Client: The target is a LysR substrate-binding domain-containing protein, and the sequence may be only one domain of it. The binder is a minibinder of 83 residues.
Target sequence: MKQLKIAYFNQLGRRELDQAKTKFEEEYPDTEVKLISTGYDEAFEKMADGEADLVIADKRDEKDDLEREDLAQVGVMAILPKGSYQSGIQMVDKADLSDMTCFIVAKPEEEVAELHLFKDLYQVKSPFIASNSVEEAALLVASGSGYFLINEIAADLLKNDSLQKLFLTDNGAPMRQTIAAFYAEKNPTIAKFNEILKKEY
Starting binder sequence: HSESSKELEKRAAELRAEYREVAKAYLEILREDRGKPYSPDSPVEEFAAGRRPGPNEELLKELFKEMQEIHKELNEVLKELAA

Structure prediction before any mutation:
Amino acid sequence: MKQLKIAYFNQLGRRELDQAKTKFEEEYPDTEVKLISTGYDEAFEKMADGEADLVIADKRDEKDDLEREDLAQVGVMAILPKGSYQSGIQMVDKADLSDMTCFIVAKPEEEVAELHLFKDLYQVKSPFIASNSVEEAALLVASGSGYFLINEIAADLLKNDSLQKLFLTDNGAPMRQTIAAFYAEKNPTIAKFNEILKKEY
Amino acid sequence: HSESSKELEKRAAELRAEYREVAKAYLEILREDRGKPYSPDSPVEEFAAGRRPGPNEELLKELFKEMQEIHKELNEVLKELAA
Repeated sequence: MKQLKIAYFNQLGRRELDQAKTKFEEEYPDTEVKLISTGYDEAFEKMADGEADLVIADKRDEKDDLEREDLAQVGVMAILPKGSYQSGIQMVDKADLSDMTCFIVAKPEEEVAELHLFKDLYQVKSPFIASNSVEEAALLVASGSGYFLINEIAADLLKNDSLQKLFLTDNGAPMRQTIAAFYAEKNPTIAKFNEILKKEY
Repeated sequence: HSESSKELEKRAAELRAEYREVAKAYLEILREDRGKPYSPDSPVEEFAAGRRPGPNEELLKELFKEMQEIHKELNEVLKELAA
């Protein structure tokens, strides 16, 4: 039995990947899809070490030695205390949050990569506190103690009636994250899996 | 509004206040153990040391569990109010 080893950034979750795995294995029963939950940099390290054939992650800095295929564009969402905005408001500009603490959801070893994303790439101007998990950040935000940012896929999975979820904008323009597949060399197995996966988004 | 609804609303307010106090204590200890929030104007390399367990990690775990318990009870009360 052949394996397709897929490292995915843990914050994207595995819902779409599990659906694609099921469909792929039905069509190609001689190949097992193995999903490996990782940190952001860890996913690419596993590919470099030959422990993953495919990385699923959001696009950030250029990866000059890798090919990629865009899978989806998803909104970036601000998670705020319930009642921060009137119930009809669906968006908040990043500039309006600068006086609030932004929790960065990252384990200690992932902290620099996530801080780089929010501070340098998104240019969020809040003071930052690292949080070990979405649950920790959500509990602190639910108490009125700041906000955090996640994509809309992760936000949809977050069930907490004490929170308000708003799309993040940059000077009025919606902020989006591109989810992509990364690989060293495209082969028929990767091509077919990506075709199936893209439809799950 | 029934008398039962008023009792639930009062309980929710009490739980919210308790929750805020526990979360405040949690954040104060985080700042004591892990320092001030990172500035957006600082180089990323200044954050490279990462967080380390501080002297109060066991207290942080206890407060985290307390926040979880209060939040769970608050959600149960809010669910009853919505029914």
How does the starting design sit?

Consultant: It lays two helices and the long loop between them across the target. Every structure here is computed, and every effect on binding comes from a modelled interface score, not from an experiment.

In helix 1, the binder's Tyr19 hydrogen-bonds to the backbone of the target's Leu139 and rests on Ala142 and Ser143. Tyr26 hydrogen-bonds to the target's Glu136, and Leu27 covers Phe103 and Leu140. In the loop, the binder's Pro37 and Tyr38 lie along the target's Pro127, Phe128 and Ile129, while Val44 and Phe47 reach the target helix that carries Val112, Leu115 and His116. Arg51 hydrogen-bonds to the target's Asn132. In helix 2, Phe64, Met67, Gln68 and His71 line up over the stretch from Glu135 to Leu140, and His71 also hydrogen-bonds to Asn160 and Ser162.

Client: Trial 1 makes three mutations: lysine in place of Arg20 in helix 1, and in the loop asparagine in place of Phe47 and lysine in place of Arg51. What happens?

Consultant: The modelled interface improves, and all three mutations are carried forward. The contacts don't explain why. Phe47 gives up its place on the target's Leu115, and Asn47 only comes near Lys119. Lys51 has no lasting partner, so Arg51's hydrogen bond to the target's Asn132 goes. Residue 20 stays at the edge, near Ser143, either way. Elsewhere, the binder's Leu30 now reaches Ile129 and Tyr38 reaches Lys125, but Tyr38 loses its backbone pairing with Phe128.

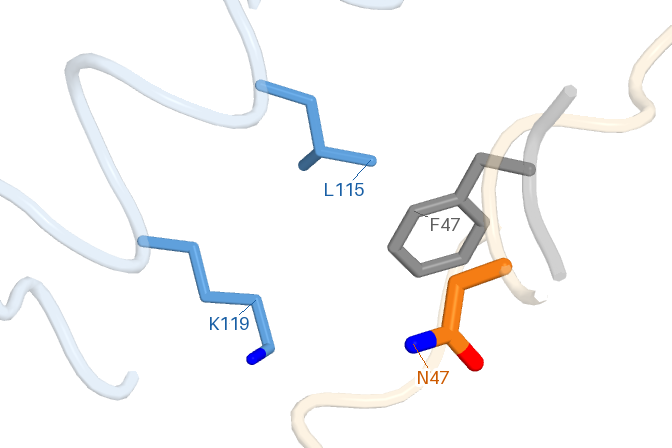
Asparagine (orange) in place of the binder's Phe47 (gray), with the target's Leu115 and Lys119 in blue. These views use one predicted model apiece and draw its polar contacts as dashes; only those that persist from model to model count as bonds in the text.

Client: Trial 2 puts leucine in place of Tyr19 in helix 1, isoleucine in place of Val44 in the loop and leucine in place of Phe64 in helix 2. Does that help?

Consultant: Yes, predicted binding is improved again, and this becomes the running best. Leu19 loses the hydrogen bond to the backbone of the target's Leu139 but stays on Ala142 and Ser143. Ile44 keeps Val112, Leu115 and His116 and adds Lys119. Leu64 touches only Glu136, where Phe64 also covered Glu135 and Leu139. The slightly larger Ile44 probably fills its nonpolar site better, though the trial cannot separate the three mutations.

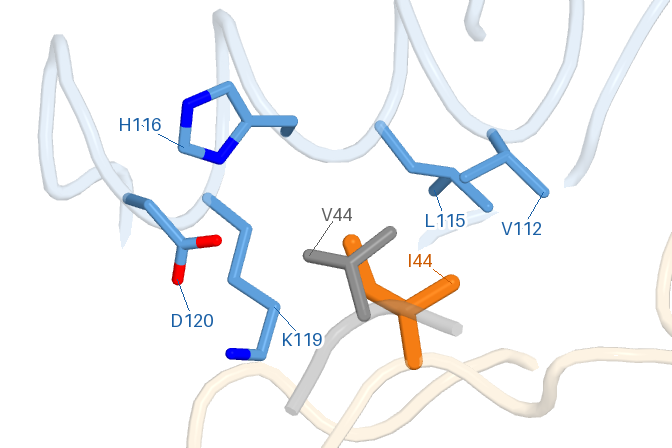
Isoleucine in place of the binder's Val44, with the target's Val112, Leu115, His116, Lys119 and Asp120.

Client: Trial 3 works on the same running best: phenylalanine in place of Leu19, lysine in place of Tyr38 and aspartate in place of Ser39. How does it fare?

Consultant: It ranks far worse, so none of it is kept. Phe19 actually gains contact with the target's Leu139. The visible loss is in the loop: Tyr38 had hydrogen-bonded to Glu111, covered Leu115 and Phe128 and paired its backbone with Phe128, whereas Lys38 holds on to nothing. Asp39 also drifts away from Lys119, and the whole binder shifts. A charged lysine is likely a poor replacement for an aromatic ring over nonpolar residues, but the three mutations came together.

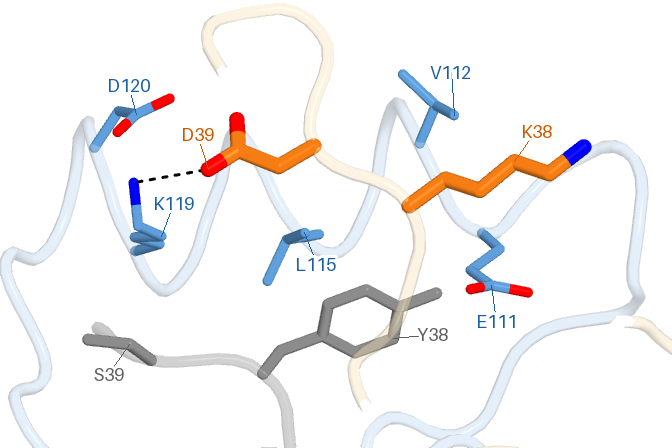
Lysine in place of the binder's Tyr38 and aspartate in place of Ser39, with the old binder laid onto the new pose and the target's Glu111, Val112, Leu115, Lys119 and Asp120.

Client: Trial 4 places tryptophan in place of Glu45 in the loop and phenylalanine in place of Gln68 in helix 2. Any effect?

Consultant: Predicted binding is essentially unchanged, and the running best stands. Residue 45 has no stable target partner as glutamate or as tryptophan, so its size likely counts for little. Phe68 rests on the target's Leu139 just as Gln68 did. Ile44 loses its touch on Lys119, without a visible penalty.

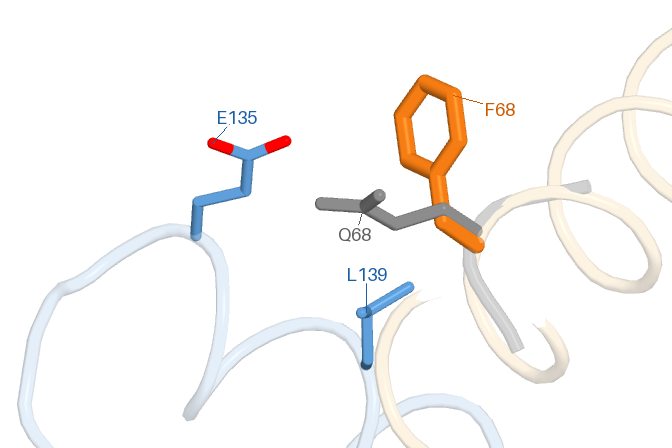
Phenylalanine in place of the binder's Gln68, with the target's Glu135 and Leu139.

Client: Trial 5 has glycine in place of Ser39 in the loop and leucine in place of Lys79 near the end of helix 2. Better or worse?

Consultant: Neither, to any meaningful degree; the running best is kept. Ser39 and Gly39 both come only loosely near the target's Lys119. Lys79 sat at the fringe of Asp161, and Leu79 leaves it. Tyr38 also loses its packing against Glu111. These look like peripheral contacts that the prediction hardly weighs.

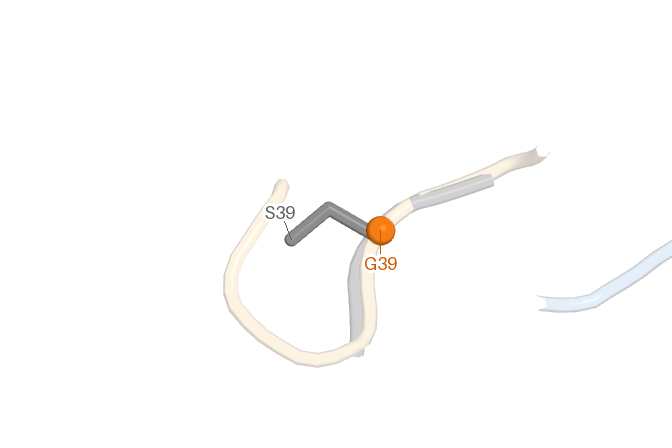
Glycine in place of the binder's Ser39, with no target residue close enough to be drawn.

Client: Trial 6 introduces charge in both helices: arginine in place of Leu19 and glutamate in place of Leu64. What is the result?

Consultant: The modelled interface deteriorates sharply, and the running best stays. Arg19 keeps Ala142 and Ser143 and even adds a hydrogen bond to the target's Ser162. Glu64, however, sits close to the target's Glu136, where Leu64 had made nonpolar contact. Repulsion between like charges is a likely contributor, though Arg19 may share the blame.

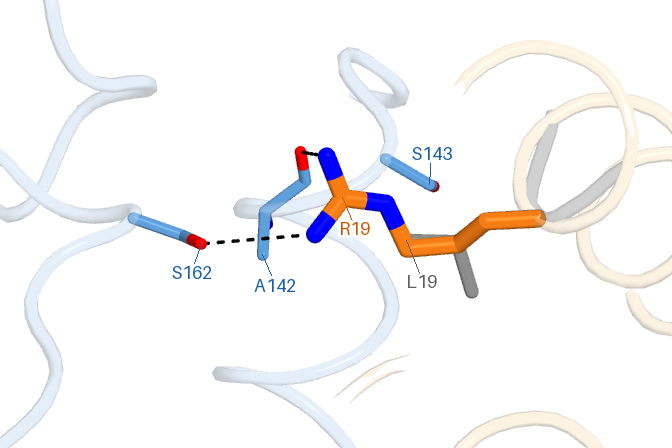
Arginine in place of the binder's Leu19, with the target's Ala142, Ser143 and Ser162.

Client: Trial 7 returns two positions to their starting residues, with valine in place of Ile44 and phenylalanine in place of Leu64. Does that cost anything?

Consultant: A great deal: the predicted effect is strongly negative, and both mutations are dropped. Val44 loses every stable contact that Ile44 had with the target's Val112, Leu115, His116 and Lys119. Phe64 recovers Glu135 and Leu139, so wider contact there doesn't rescue the design. Leu27 also leaves Leu140, and Pro37 leaves Pro127. Losing the nonpolar anchor at 44 is the likelier cause, but the pair is not separated.

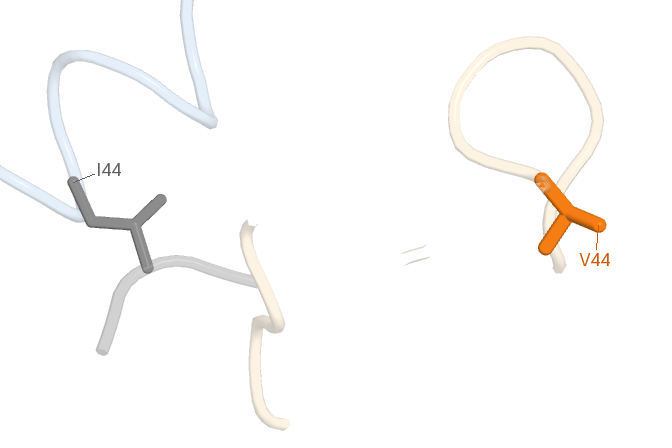
Valine in place of the binder's Ile44, with the old binder laid onto the new pose and no target residue close enough to be drawn.

Client: Trial 8 changes only helix 2: asparagine in place of Leu64, glutamate in place of Gln68 and arginine in place of Lys79. Where does it land?

Consultant: It ranks about level with the running best, which is not replaced. Asn64 merely skims the target's Glu136 and Leu139. Glu68 stays on Leu139 as Gln68 did. Arg79 forms a salt bridge with Asp161, a sound pairing of opposite charges, yet no net gain is predicted. Perhaps a salt bridge at the rim adds little, or it offsets a small loss at 64.

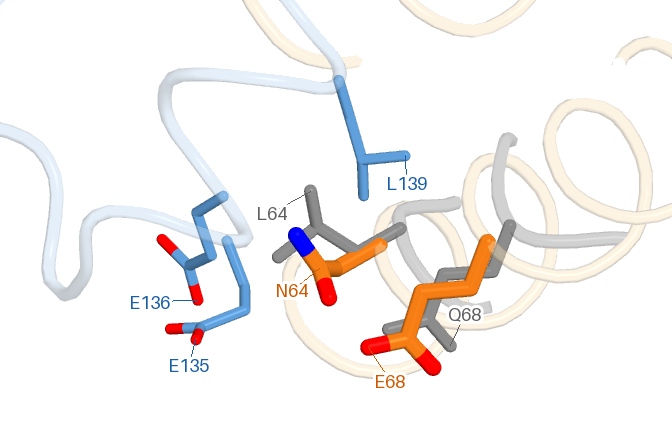
Asparagine in place of the binder's Leu64 and glutamate in place of Gln68, with the target's Glu135, Glu136 and Leu139.

Client: Trial 9 puts methionine in place of Glu45 in the loop and serine in place of Glu57 at the start of helix 2. Does the prediction move?

Consultant: Hardly at all, so the running best remains. Neither position has a stable target contact before or after, which probably explains the flat result.

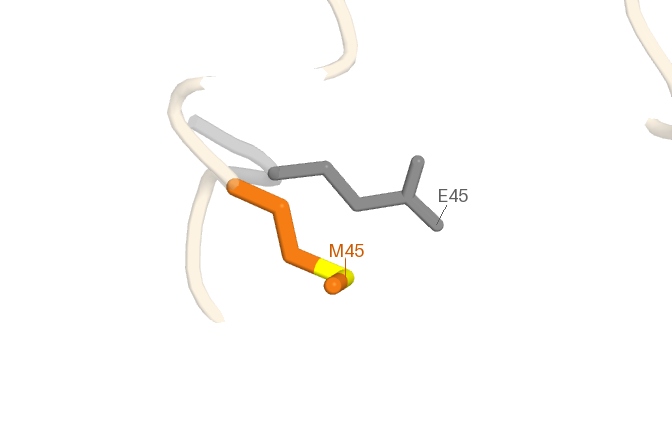
Methionine in place of the binder's Glu45, with no target residue close enough to be drawn.

Client: Trial 10 has proline in place of Leu27 within helix 1, phenylalanine in place of Tyr38 and tyrosine in place of His71. How does that combination do?

Consultant: Far worse, and the running best is unchanged. Pro27 loses the target's Phe103, and nearby Leu19 comes off Ala142 and Ser143. Phe38 keeps its packing and backbone pairing, losing only the hydrogen bond to Glu111. Tyr71 trades its contact with Leu139 and hydrogen bond to Asn160 for packing on Asn160. Proline tends to disrupt helices, so it is the leading suspect, though not proven by this trial.

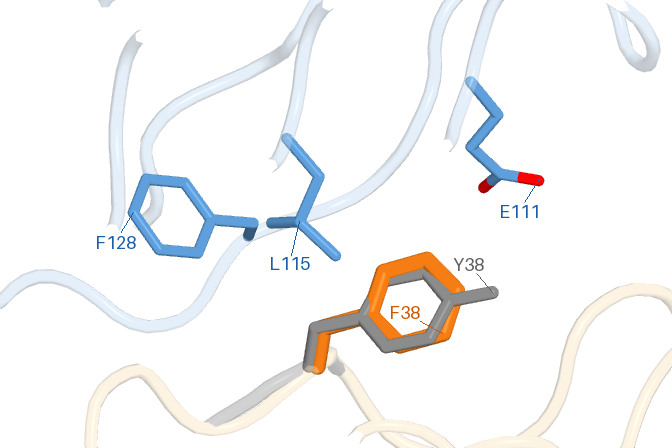
Phenylalanine in place of the binder's Tyr38, with the target's Glu111, Leu115 and Phe128.

Client: Trial 11 combines lysine in place of Leu19, isoleucine in place of Glu45 and phenylalanine in place of Leu64. What does the model say?

Consultant: Predicted binding is greatly reduced, and nothing is carried forward. The model doesn't settle on a trustworthy arrangement, so the new contacts can't be read. What is at stake is Leu19's place on the target's Ala142 and Ser143 and Leu64's on Glu136. Which mutation does the damage stays open.

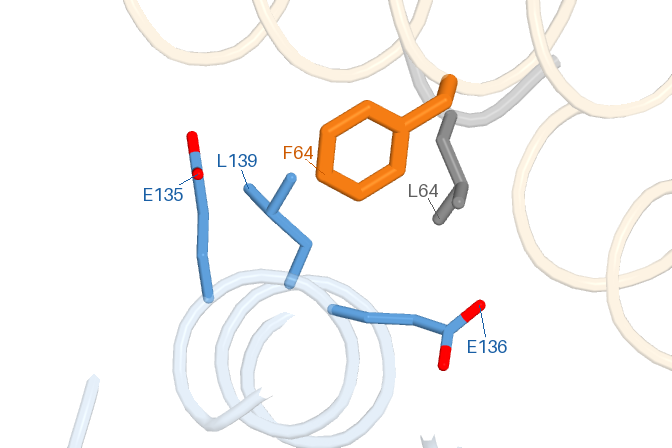
Phenylalanine in place of the binder's Leu64, with the target's Glu135, Glu136 and Leu139.

Client: Trial 12 tests valine in place of Ile44 again, now with methionine in place of Leu64. Is the outcome any different from trial 7?

Consultant: No, it also ranks far worse, and the running best holds. This time Val44 stays on the target's Val112 and Leu115 but loses His116 and Lys119. Met64 keeps Glu136 and gains Leu139. Valine's smaller side chain probably leaves the site underfilled, which fits both trials, although a change at 64 accompanies it each time.

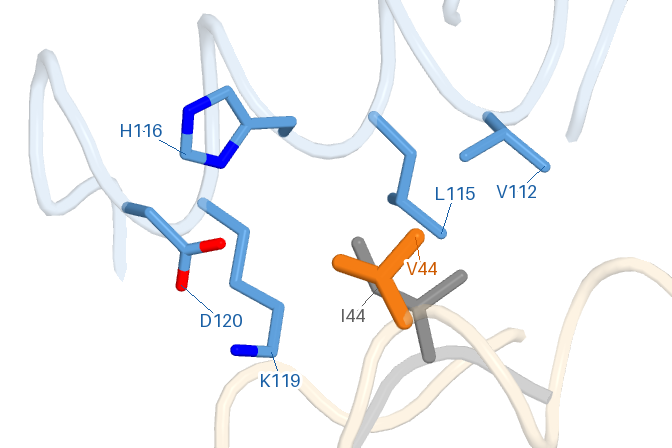
Valine in place of the binder's Ile44, with the target's Val112, Leu115, His116, Lys119 and Asp120.

Client: Trial 13 uses methionine in place of Leu27, methionine in place of Arg52 in the loop and threonine in place of Lys79. What follows?

Consultant: A large predicted loss, so the running best stays. Met27 still covers the target's Phe103 and Leu140. Arg52 had a salt bridge with Glu111, hydrogen bonds to Asn132 and the backbone of Ala106, and packing on Lys107 and Pro108; Met52 keeps none of it. Thr79 gives up only a faint contact with Asp161. An uncharged methionine cannot replace that salt bridge, which makes 52 the likeliest source.

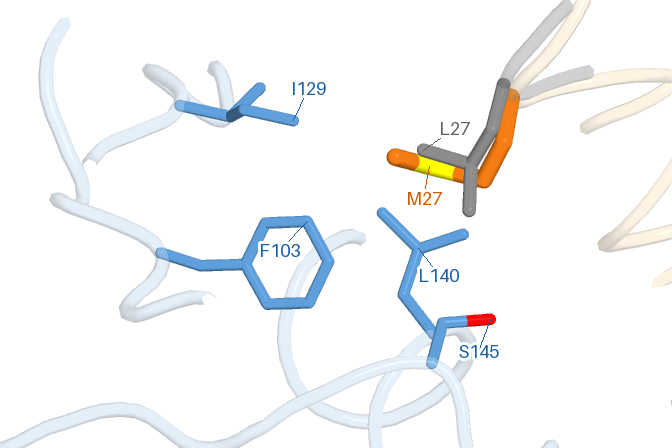
Methionine in place of the binder's Leu27, with the target's Phe103, Ile129, Leu140 and Ser145.

Client: Trial 14 places asparagine in place of Leu30 in helix 1, threonine in place of Ala48 in the loop and leucine in place of Asn75 in helix 2. Any change?

Consultant: Nothing significant, and the running best is retained. Residue 30 grazes the target's Ile129 in either form. Residue 48 moves from the edge of Val112 to the edge of Glu111. Leu75 swaps a hydrogen bond to Ser162 for packing on Asp161 and Ser162, an exchange that may roughly balance out.

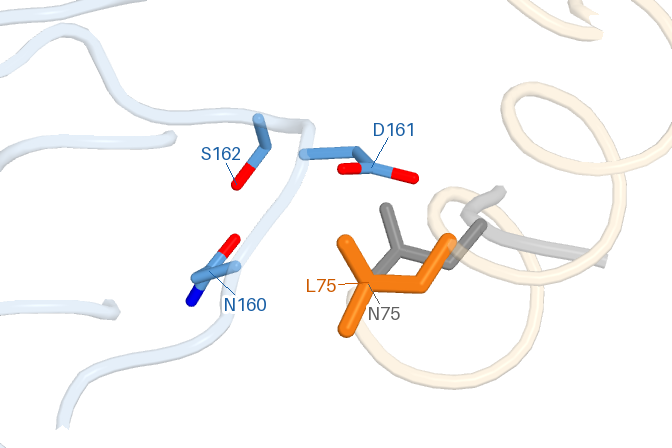
Leucine in place of the binder's Asn75, with the target's Asn160, Asp161 and Ser162.

Client: Trial 15 has leucine in place of Tyr38 and asparagine in place of His71. How does it compare?

Consultant: It ranks better and becomes the new running best, with both mutations kept. Leu38 drops Glu111 but holds the target's Leu115 and Phe128, adds Lys119 and keeps the backbone pairing with Phe128. Asn71 stays on Leu139 and hydrogen-bonds to both Asn160 and Ser162, where His71 reached only Asn160. Nearby, Ala49 meets Pro108 and Asn75 hydrogen-bonds to Asn160. A nonpolar leucine plausibly suits Leu115 and Phe128, but the two mutations share the gain.

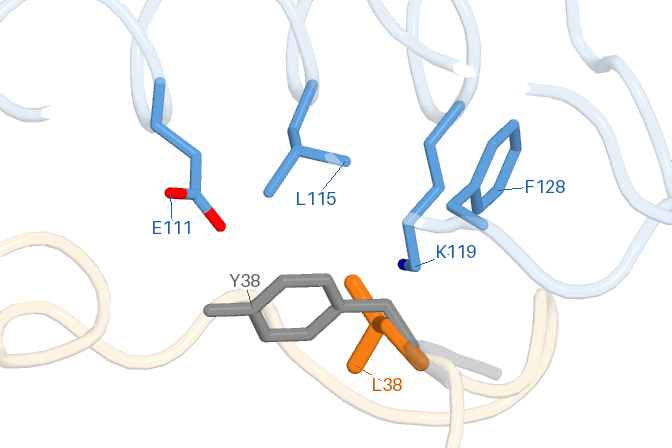
Leucine in place of the binder's Tyr38, with the target's Glu111, Leu115, Lys119 and Phe128.

Client: Trial 16 builds on that with three loop mutations: leucine in place of Pro37, tryptophan in place of Pro40 and alanine in place of Arg52. Does it hold up?

Consultant: No, the modelled interface deteriorates badly, and the mutations are discarded. Leu37 keeps the target's Ile129 but loses Pro127. Trp40 leaves Ser126, gaining Lys119 and a hydrogen bond from its own backbone to that lysine. Ala52 loses everything Arg52 held, including the salt bridge with Glu111. As with methionine in trial 13, the missing charge is the likeliest reason, though the prolines may matter too.

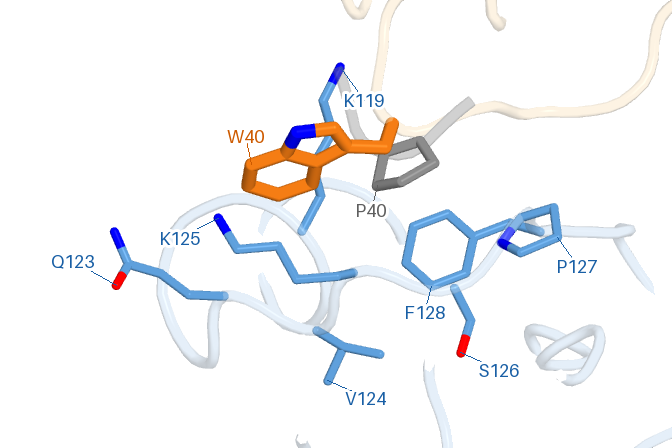
Tryptophan in place of the binder's Pro40, with the target's Lys119, Gln123, Val124, Lys125, Ser126, Pro127 and Phe128.

Client: Trial 17 puts threonine in place of Arg34 at the end of helix 1, valine in place of Ile44 and tyrosine in place of Glu45. What is predicted?

Consultant: Much weaker binding, so the running best stays put. Thr34 loses Arg34's hydrogen bond to the backbone of the target's Ala130. Val44 again loses its whole nonpolar site, and Tyr45 only brushes Ile129. The binder shifts, pulling Leu27 off Phe103 and Leu38 off Leu115. The shorter Thr34 and smaller Val44 could each loosen the fit, and the trial can't divide the blame.

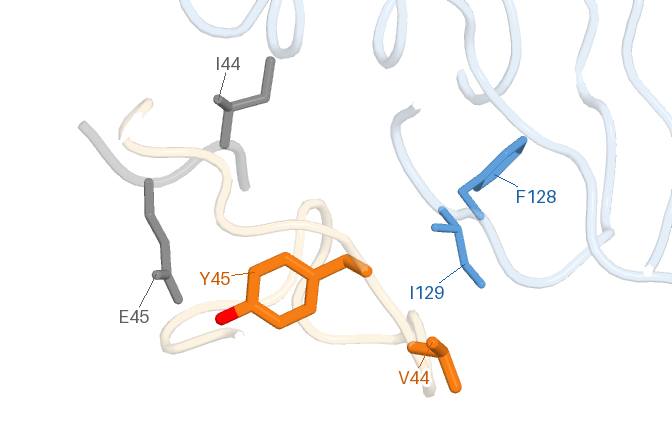
Valine in place of the binder's Ile44 and tyrosine in place of Glu45, with the old binder laid onto the new pose and the target's Phe128 and Ile129.

Client: Trial 18 has glutamate in place of Gln68 and threonine in place of Asn75, both in helix 2. What comes of it?

Consultant: Predicted binding is about the same, and the running best is not replaced. Glu68 keeps to the target's Leu139, as in trial 8. Thr75 still rests on Asp161 but loses the hydrogen bonds to Asn160 and Ser162. Asn71 also bonds to those two residues in the running best, which may cushion the loss.

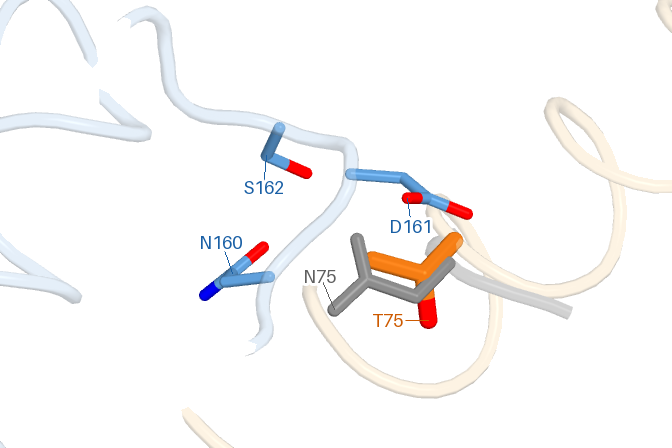
Threonine in place of the binder's Asn75, with the target's Asn160, Asp161 and Ser162.

Client: Which design ends up as the overall best?

Consultant: The one from trial 15, which carries the mutations of trials 1, 2 and 15 and ranks far better than the start.
Final binder sequence: HSESSKELEKRAAELRAELKEVAKAYLEILREDRGKPLSPDSPIEENAAGKRPGPNEELLKELLKEMQEINKELNEVLKELAA

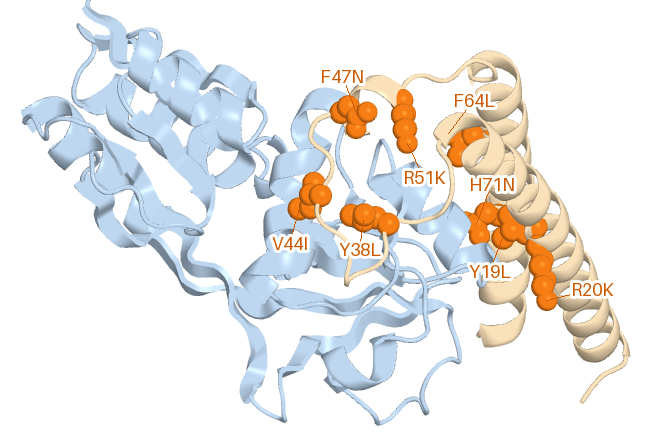
The whole final complex, with the target in pale blue, the binder in pale orange and the side chains that differ from the start as orange spheres.

Client: What does this target want from a binder?

Consultant: The predictions favor nonpolar side chains of the right size at a few central positions. Isoleucine at 44, over the target's Val112, Leu115, His116 and Lys119, has the most consistent support: valine there ranks far worse in three trials, though always in company. Leucine is favored at 19, beside Ala142 and Ser143; phenylalanine, arginine and lysine appear there only in trials that fall far behind. Leucine at 27 covers Phe103 and Leu140, and proline and methionine fare badly there, again alongside other mutations. At 38, leucine suits Leu115 and Phe128, while lysine loses both.

Around that core, the predictions favor keeping arginine at 52 for the target's Glu111 and Asn132, since both trials without it drop far back. Arginine at 34 and the prolines at 37 and 40 are worth keeping too, on thinner evidence. Asparagine at 71 serves the polar patch of Asn160 and Ser162.

Position 64 tolerates leucine or asparagine, but glutamate risks repulsion from the target's Glu136, and the larger phenylalanine and methionine remain unresolved. Positions 68 and 75 accept quite different side chains, as do 45 and 79 in some combinations, so they offer freedom more than gain. What to avoid is uncharged replacements at 52, extra negative charge beside Glu136, proline inside helix 1, and the assumption that more contact always means a better prediction.